The target is an Rpp14/Pop5 family protein from Nitrososphaeria.

Target sequence: MTLSKKKYRYVGIFLSDRLSLNKSTIIEEISGRYLGLFGSIDYNKAHIRIIKINDTPNTIVILKCRLESLTNTLISLSLINLELMVVSISGTLKQLKKKILIFLSYVSENQEGLTSNFRDS

Starting minibinder: DEDDSEDLEDQLDELDRWQDEVYPKLEKLAKSGGGFTDPEVYEQLLKRFLRQLEFMAIFAKLSPKKPAEAVGEIDDDDEDLFRFLLRRRLR

All structures and binding outcomes here are computed predictions, with no affinity measurements behind them.

## Round 1

What happens if the starting design, our first template, takes the mutation L to M at position 26, in helix 1?

Prediction: Binding is about the same, so the template stays. Both side chains rest against target I75, which seems to accept either hydrophobic partner.

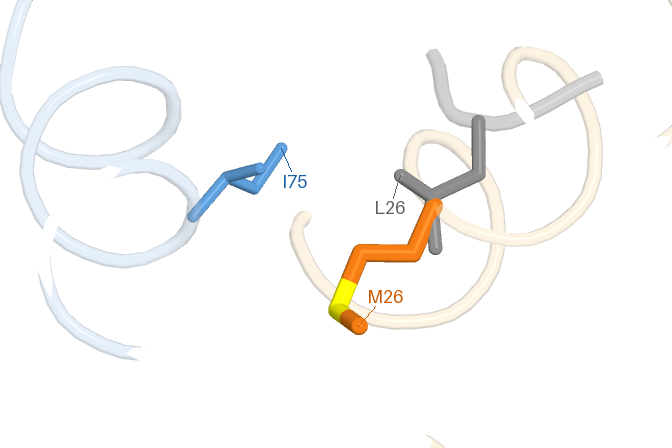
L to M at position 26 beside target I75, with the old side chain gray, the new one orange and target residues blue. The close-ups each come from a single predicted structure, whose polar contacts are dashed; the text goes by what most predictions agree on, which may be fewer bonds.

## Round 2

What about L to M at position 45, in helix 2?

Prediction: There is no clear change in binding, and the template keeps leucine. Methionine, similarly greasy but more flexible, preserves the contact with target L79.

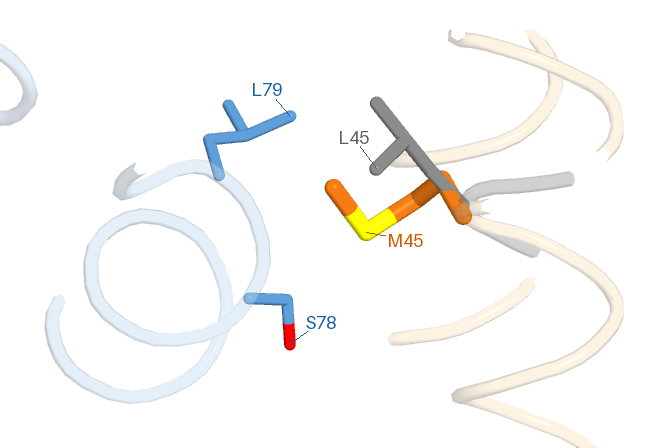
L to M at position 45 near target S78 and L79, with the old binder laid onto the new pose.

## Round 3

How does R to M at position 89, in helix 3, fare?

Prediction: The variant binds better and becomes the template. Arginine hydrogen-bonded to the backbone of target L84 and leaned on M85. Methionine gives up that bond but nestles against target F14, E83, L84 and M85. This largely hydrophobic patch probably suits an uncharged chain.

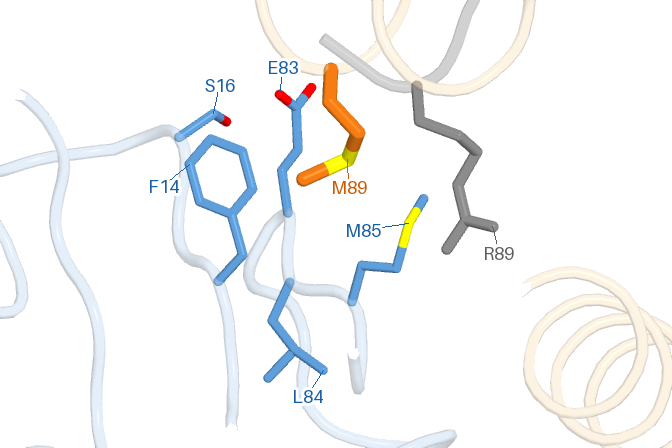
R to M at position 89 among target F14, S16, E83, L84 and M85.

## Round 4

What follows from E to R at position 6, in the opening loop?

Prediction: Binding is weaker, so glutamate stays. It only grazed target I89, G91 and Q95, and arginine finds no lasting contact. A positive charge may be unwelcome near target K99, though such faint contacts settle little.

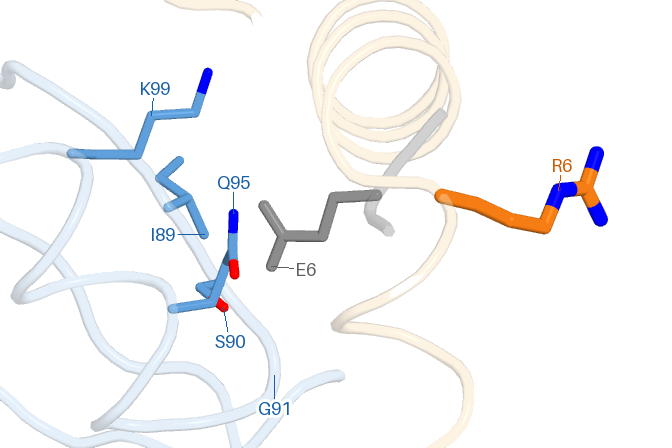
E to R at position 6 near target I89, G91, Q95 and K99.

## Round 5

Back in helix 1, what does L to K at position 26 do?

Prediction: This variant binds far worse and is dropped. It cannot be placed reliably on the target. Leucine and methionine both covered target I75, so the likely problem is putting a charge against that nonpolar side chain.

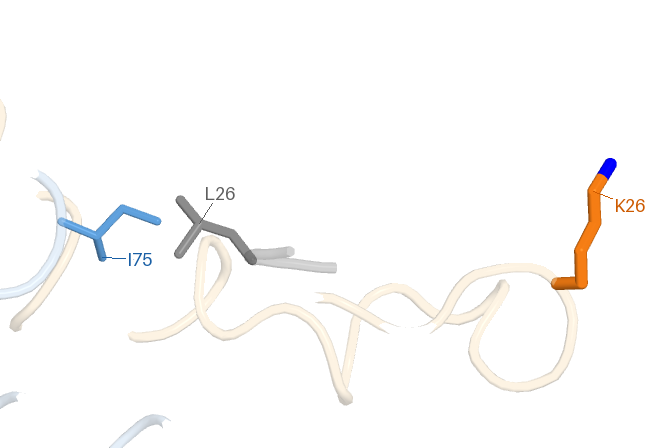
L to K at position 26 beside target I75, with the variant laid onto the earlier pose.

## Round 6

How does helix 2 respond to Q to S at position 52?

Prediction: Binding is stronger, and serine joins the template. Glutamine lay against target V86 and hydrogen-bonded to its backbone, whereas serine hardly reaches it. Binder M56 gains contact with target S88, so the smaller residue may let the helix settle more comfortably.

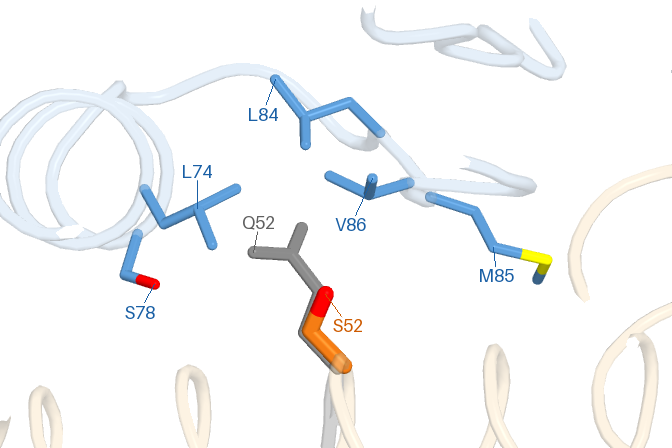
Q to S at position 52 near target L74, S78 and V86.

## Round 7

What comes of S to Y at position 63, in the loop after helix 2?

Prediction: Binding is far weaker, and the template keeps serine. Serine hydrogen-bonded to target K99 and touched K99 and I102. The tyrosine variant has no trustworthy bound arrangement, so its contacts cannot tell us why.

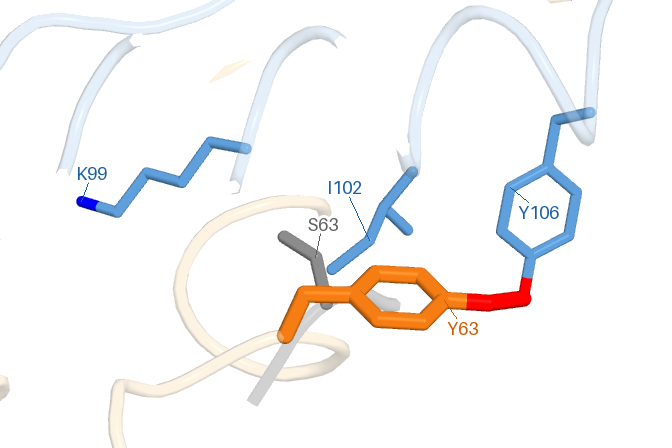
S to Y at position 63 near target K99, I102 and Y106.

## Round 8

What is the effect of F to V at position 82, in helix 3?

Prediction: The design binds far worse, so phenylalanine remains. Its ring sat against target F103 and Y106, and with valine no dependable complex emerges. Valine is probably too short for those aromatic partners, and it is also less suited to a helix.

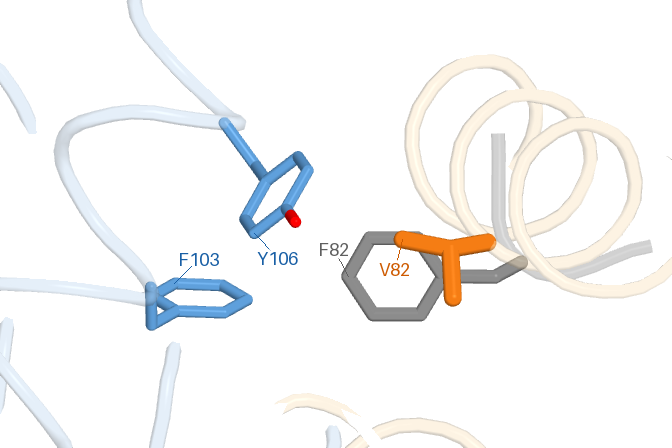
F to V at position 82 beside target F103 and Y106.

## Round 9

What if W to V at position 18, in helix 1, comes with D to A at position 78, in helix 3?

Prediction: The pair binds better, and both mutations enter the template. Tryptophan touched target L70, L74 and I89, while the compact valine meets L70, T71 and L74. Nearby, binder E14 gains packing against target R9 and L70. Position 78 has no stable target contact before or after. Helix 1 may fit more closely, or alanine may steady helix 3, but neither mutation can be credited alone.

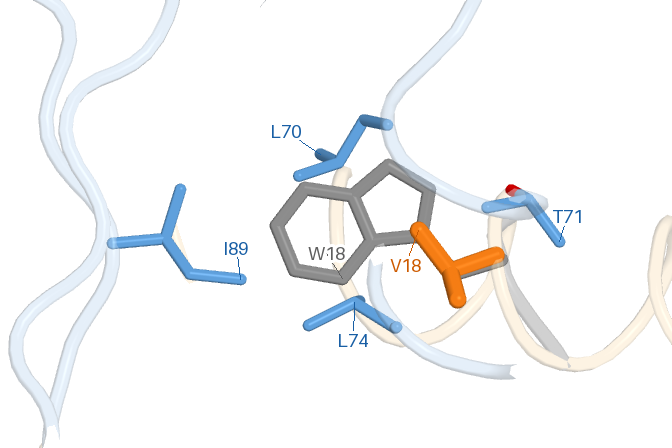
W to V at position 18 among target L70, T71, L74 and I89.

## Round 10

What does R to H at position 91, the binder's last residue, bring?

Prediction: Binding is essentially unchanged, and arginine stays. Neither side chain holds on to the target, which fits the lack of effect.

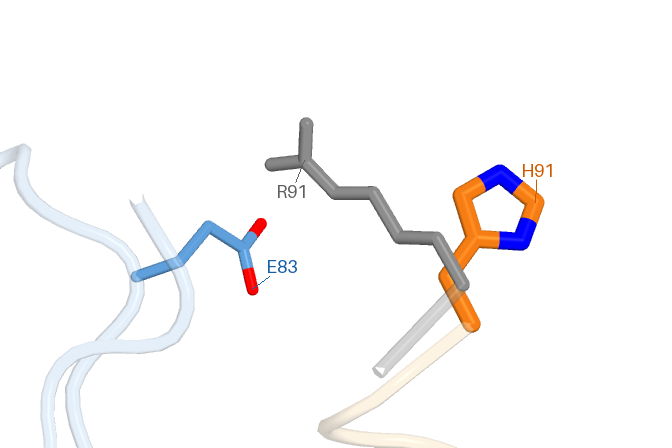
R to H at position 91 near target E83.

## Round 11

How does S to Y at position 63 fare on the current template?

Prediction: This time binding is stronger, and tyrosine is carried forward. Serine's hydrogen bond to target K99 goes, but the ring lies against K99 and I102, plausibly covering their nonpolar carbons. Binder E6 gains a salt bridge to target K99, and binder K66 reaches target I102. Only positions 18 and 78 differ from round 7, so the outcome apparently depends on the surrounding design, although the contacts do not show how.

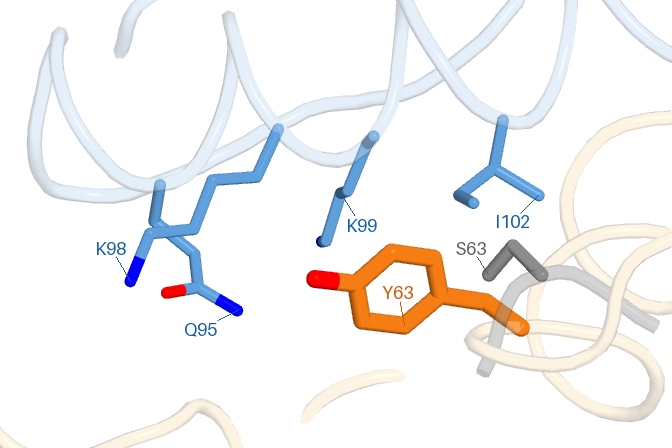
S to Y at position 63 among target Q95, K98, K99 and I102.

## Round 12

What about R to K at position 17, in helix 1, together with R to K at position 48, in helix 2?

Prediction: Together they bind worse, and neither is kept. Position 17 has no persistent target contact either way, and binder K48 retains arginine's packing and hydrogen bond at target S78. Binder F59, L62 and K65 lose contact with target Y106, a distant change the mutated sites do not explain.

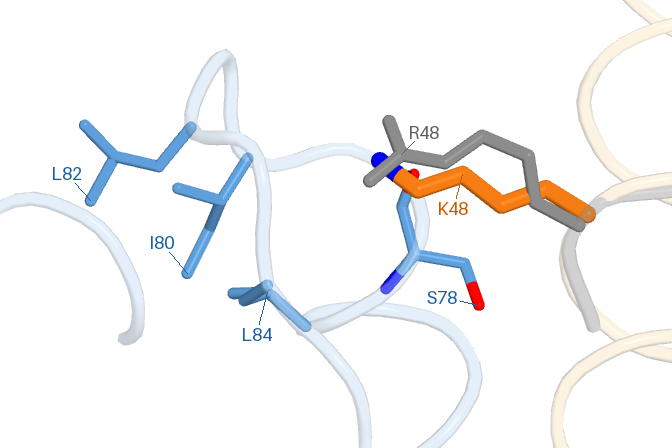
R to K at position 48 near target S78, I80, L82 and L84.

## Round 13

What results from D to E at position 13, in helix 1, plus E to K at position 73, in the loop before helix 3?

Prediction: Binding is weaker, and the template stands. Neither position engages the target before or after, yet binder K66, P67 and A70 lose their respective contacts with target I102, S105 and Y106. The charge reversal might disturb this loop, but the two mutations cannot be separated.

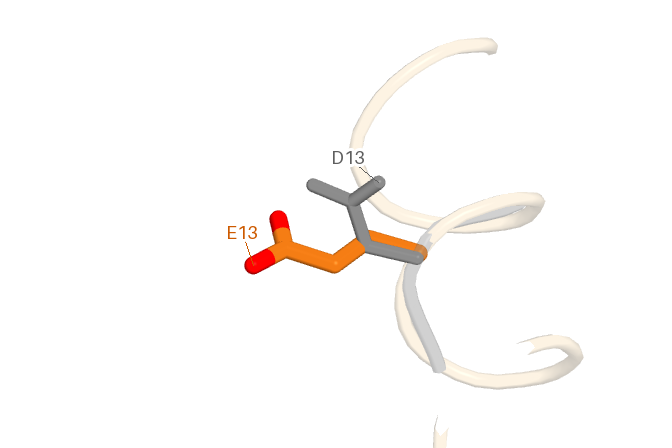
D to E at position 13, with no target residue close enough to draw.

## Round 14

Where does F to M at position 55, in helix 2, lead?

Prediction: The variant binds about as well and is not adopted. Phenylalanine touched target M85, V87 and F103, while methionine keeps only M85. Binder F82 picks up target F103, perhaps compensating.

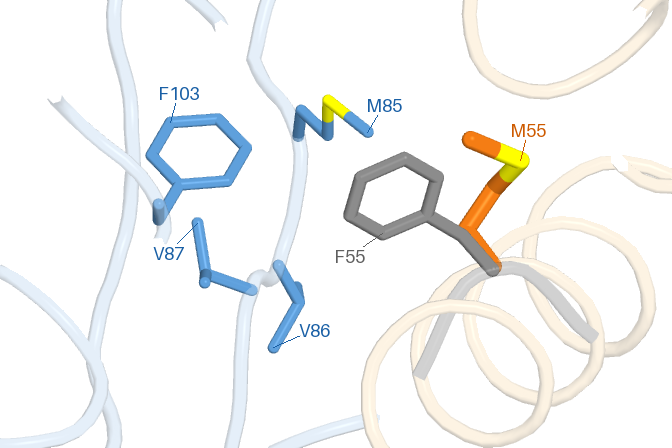
F to M at position 55 among target M85, V86, V87 and F103.

## Round 15

What happens with F to E at position 84, in helix 3?

Prediction: It binds worse, so phenylalanine stays. Neither residue makes sustained target contact, but binder F59 and K65 let go of target Y106. The ring may support the binder's own fold in a way that glutamate cannot.

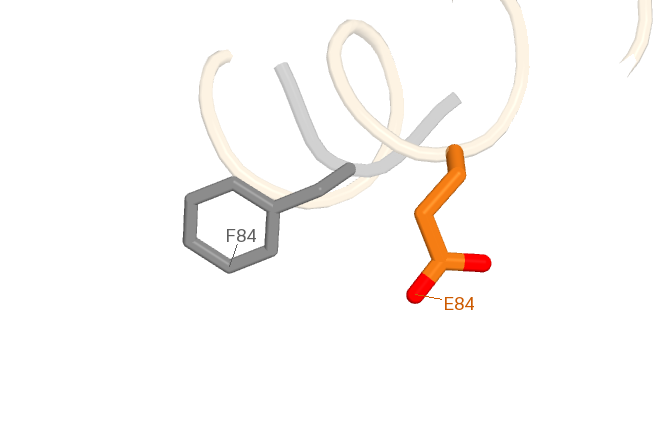
F to E at position 84, with the old binder laid onto the new pose and no target residue close enough to draw.

## Round 16

What does R to K at position 48 do by itself?

Prediction: Binding stays roughly level, and the template keeps arginine. Both long, positive side chains rest on target S78 and hydrogen-bond to its backbone. The loss in round 12 therefore probably came from position 17 or from the combination.

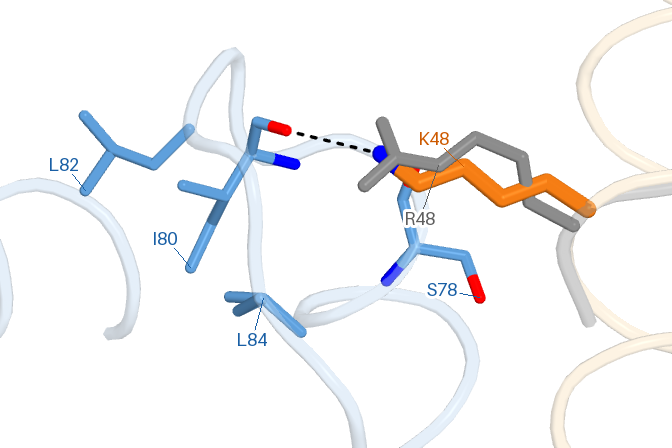
R to K at position 48, made alone, near target S78, I80, L82 and L84.

## Round 17

How about F to W at position 59, in helix 2?

Prediction: Binding weakens, and the mutation is discarded. Phenylalanine sat among target V87, S88, K99, I102, F103 and Y106. Tryptophan loses S88 and K99, while binder L62, K65 and K66 also shed contacts. The larger ring probably crowds an already filled site.

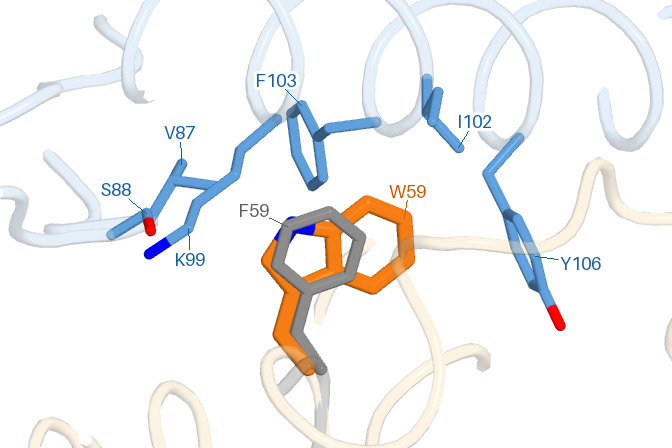
F to W at position 59 among target V87, K99, I102, F103 and Y106.

## Round 18

What is the outcome of F to L at position 49, also in helix 2?

Prediction: Binding is much the same, and the template is retained. Leucine meets target L74 and I75 just as phenylalanine did, suggesting that this spot needs hydrophobic bulk but not necessarily a ring.

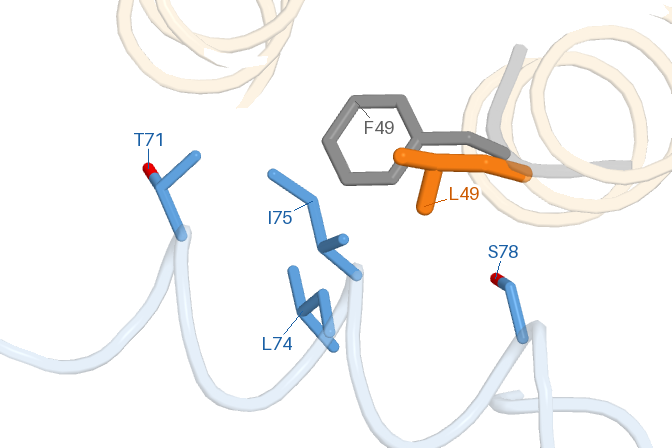
F to L at position 49 near target L74 and I75.

## Round 19

What comes of P to L at position 67, in the loop after helix 2?

Prediction: The variant binds far worse and is set aside. Proline lay against target S105, Y106 and E109, whereas the leucine variant yields no convincing bound structure. Proline's rigidity may hold the loop in shape.

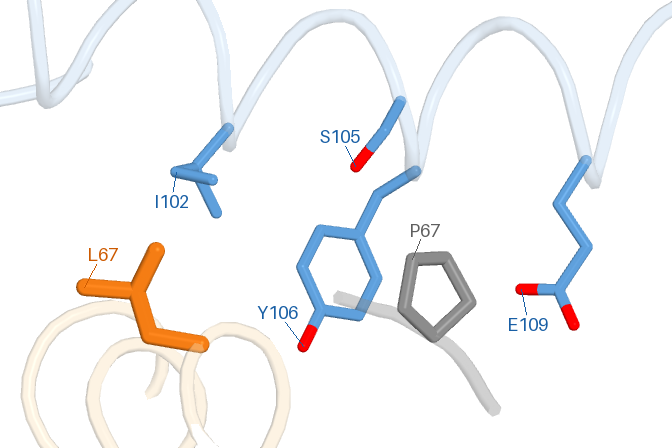
P to L at position 67 near target S105, Y106 and E109, with the variant laid onto the earlier pose.

## What this target wants

The best design is the template from round 11, which is predicted to bind far better than the start. It carries W to V at position 18, Q to S at 52, S to Y at 63, D to A at 78 and R to M at 89.

Final sequence: DEDDSEDLEDQLDELDRVQDEVYPKLEKLAKSGGGFTDPEVYEQLLKRFLRSLEFMAIFAKLYPKKPAEAVGEIDDDAEDLFRFLLRRMLR

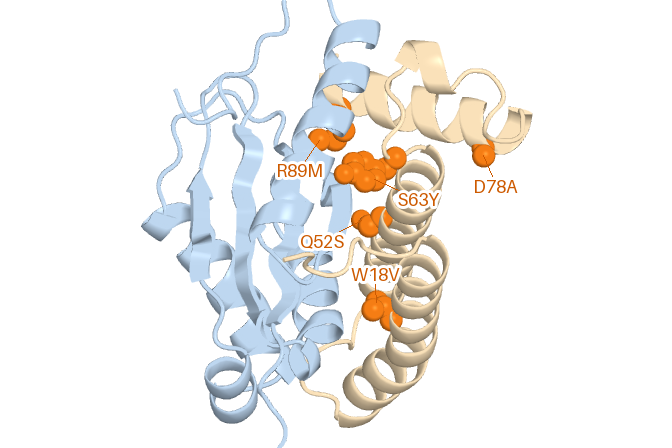
The final complex, with the target pale blue, the binder pale orange and side chains that differ from the start as orange spheres.

The predictions favor broad hydrophobic coverage. Target L74, I75 and L79 suit nonpolar residues at binder positions 26, 45 and 49, with some latitude in shape. The patch around target F14 and M85 prefers methionine to arginine at binder position 89. The target helix bearing I102, F103 and Y106 is best served by binder F59, P67 and F82, with Y63 helping only once V18 and A78 are present. A small serine is favored at binder position 52, and position 48 can offer either arginine or lysine to target S78.

The predictions argue against lysine at binder position 26, arginine at 6, a larger ring at 59, valine at 82 and leucine at 67. They also favor caution away from the interface, since replacing binder F84 with glutamate weakens predicted binding even though neither residue steadily touches the target.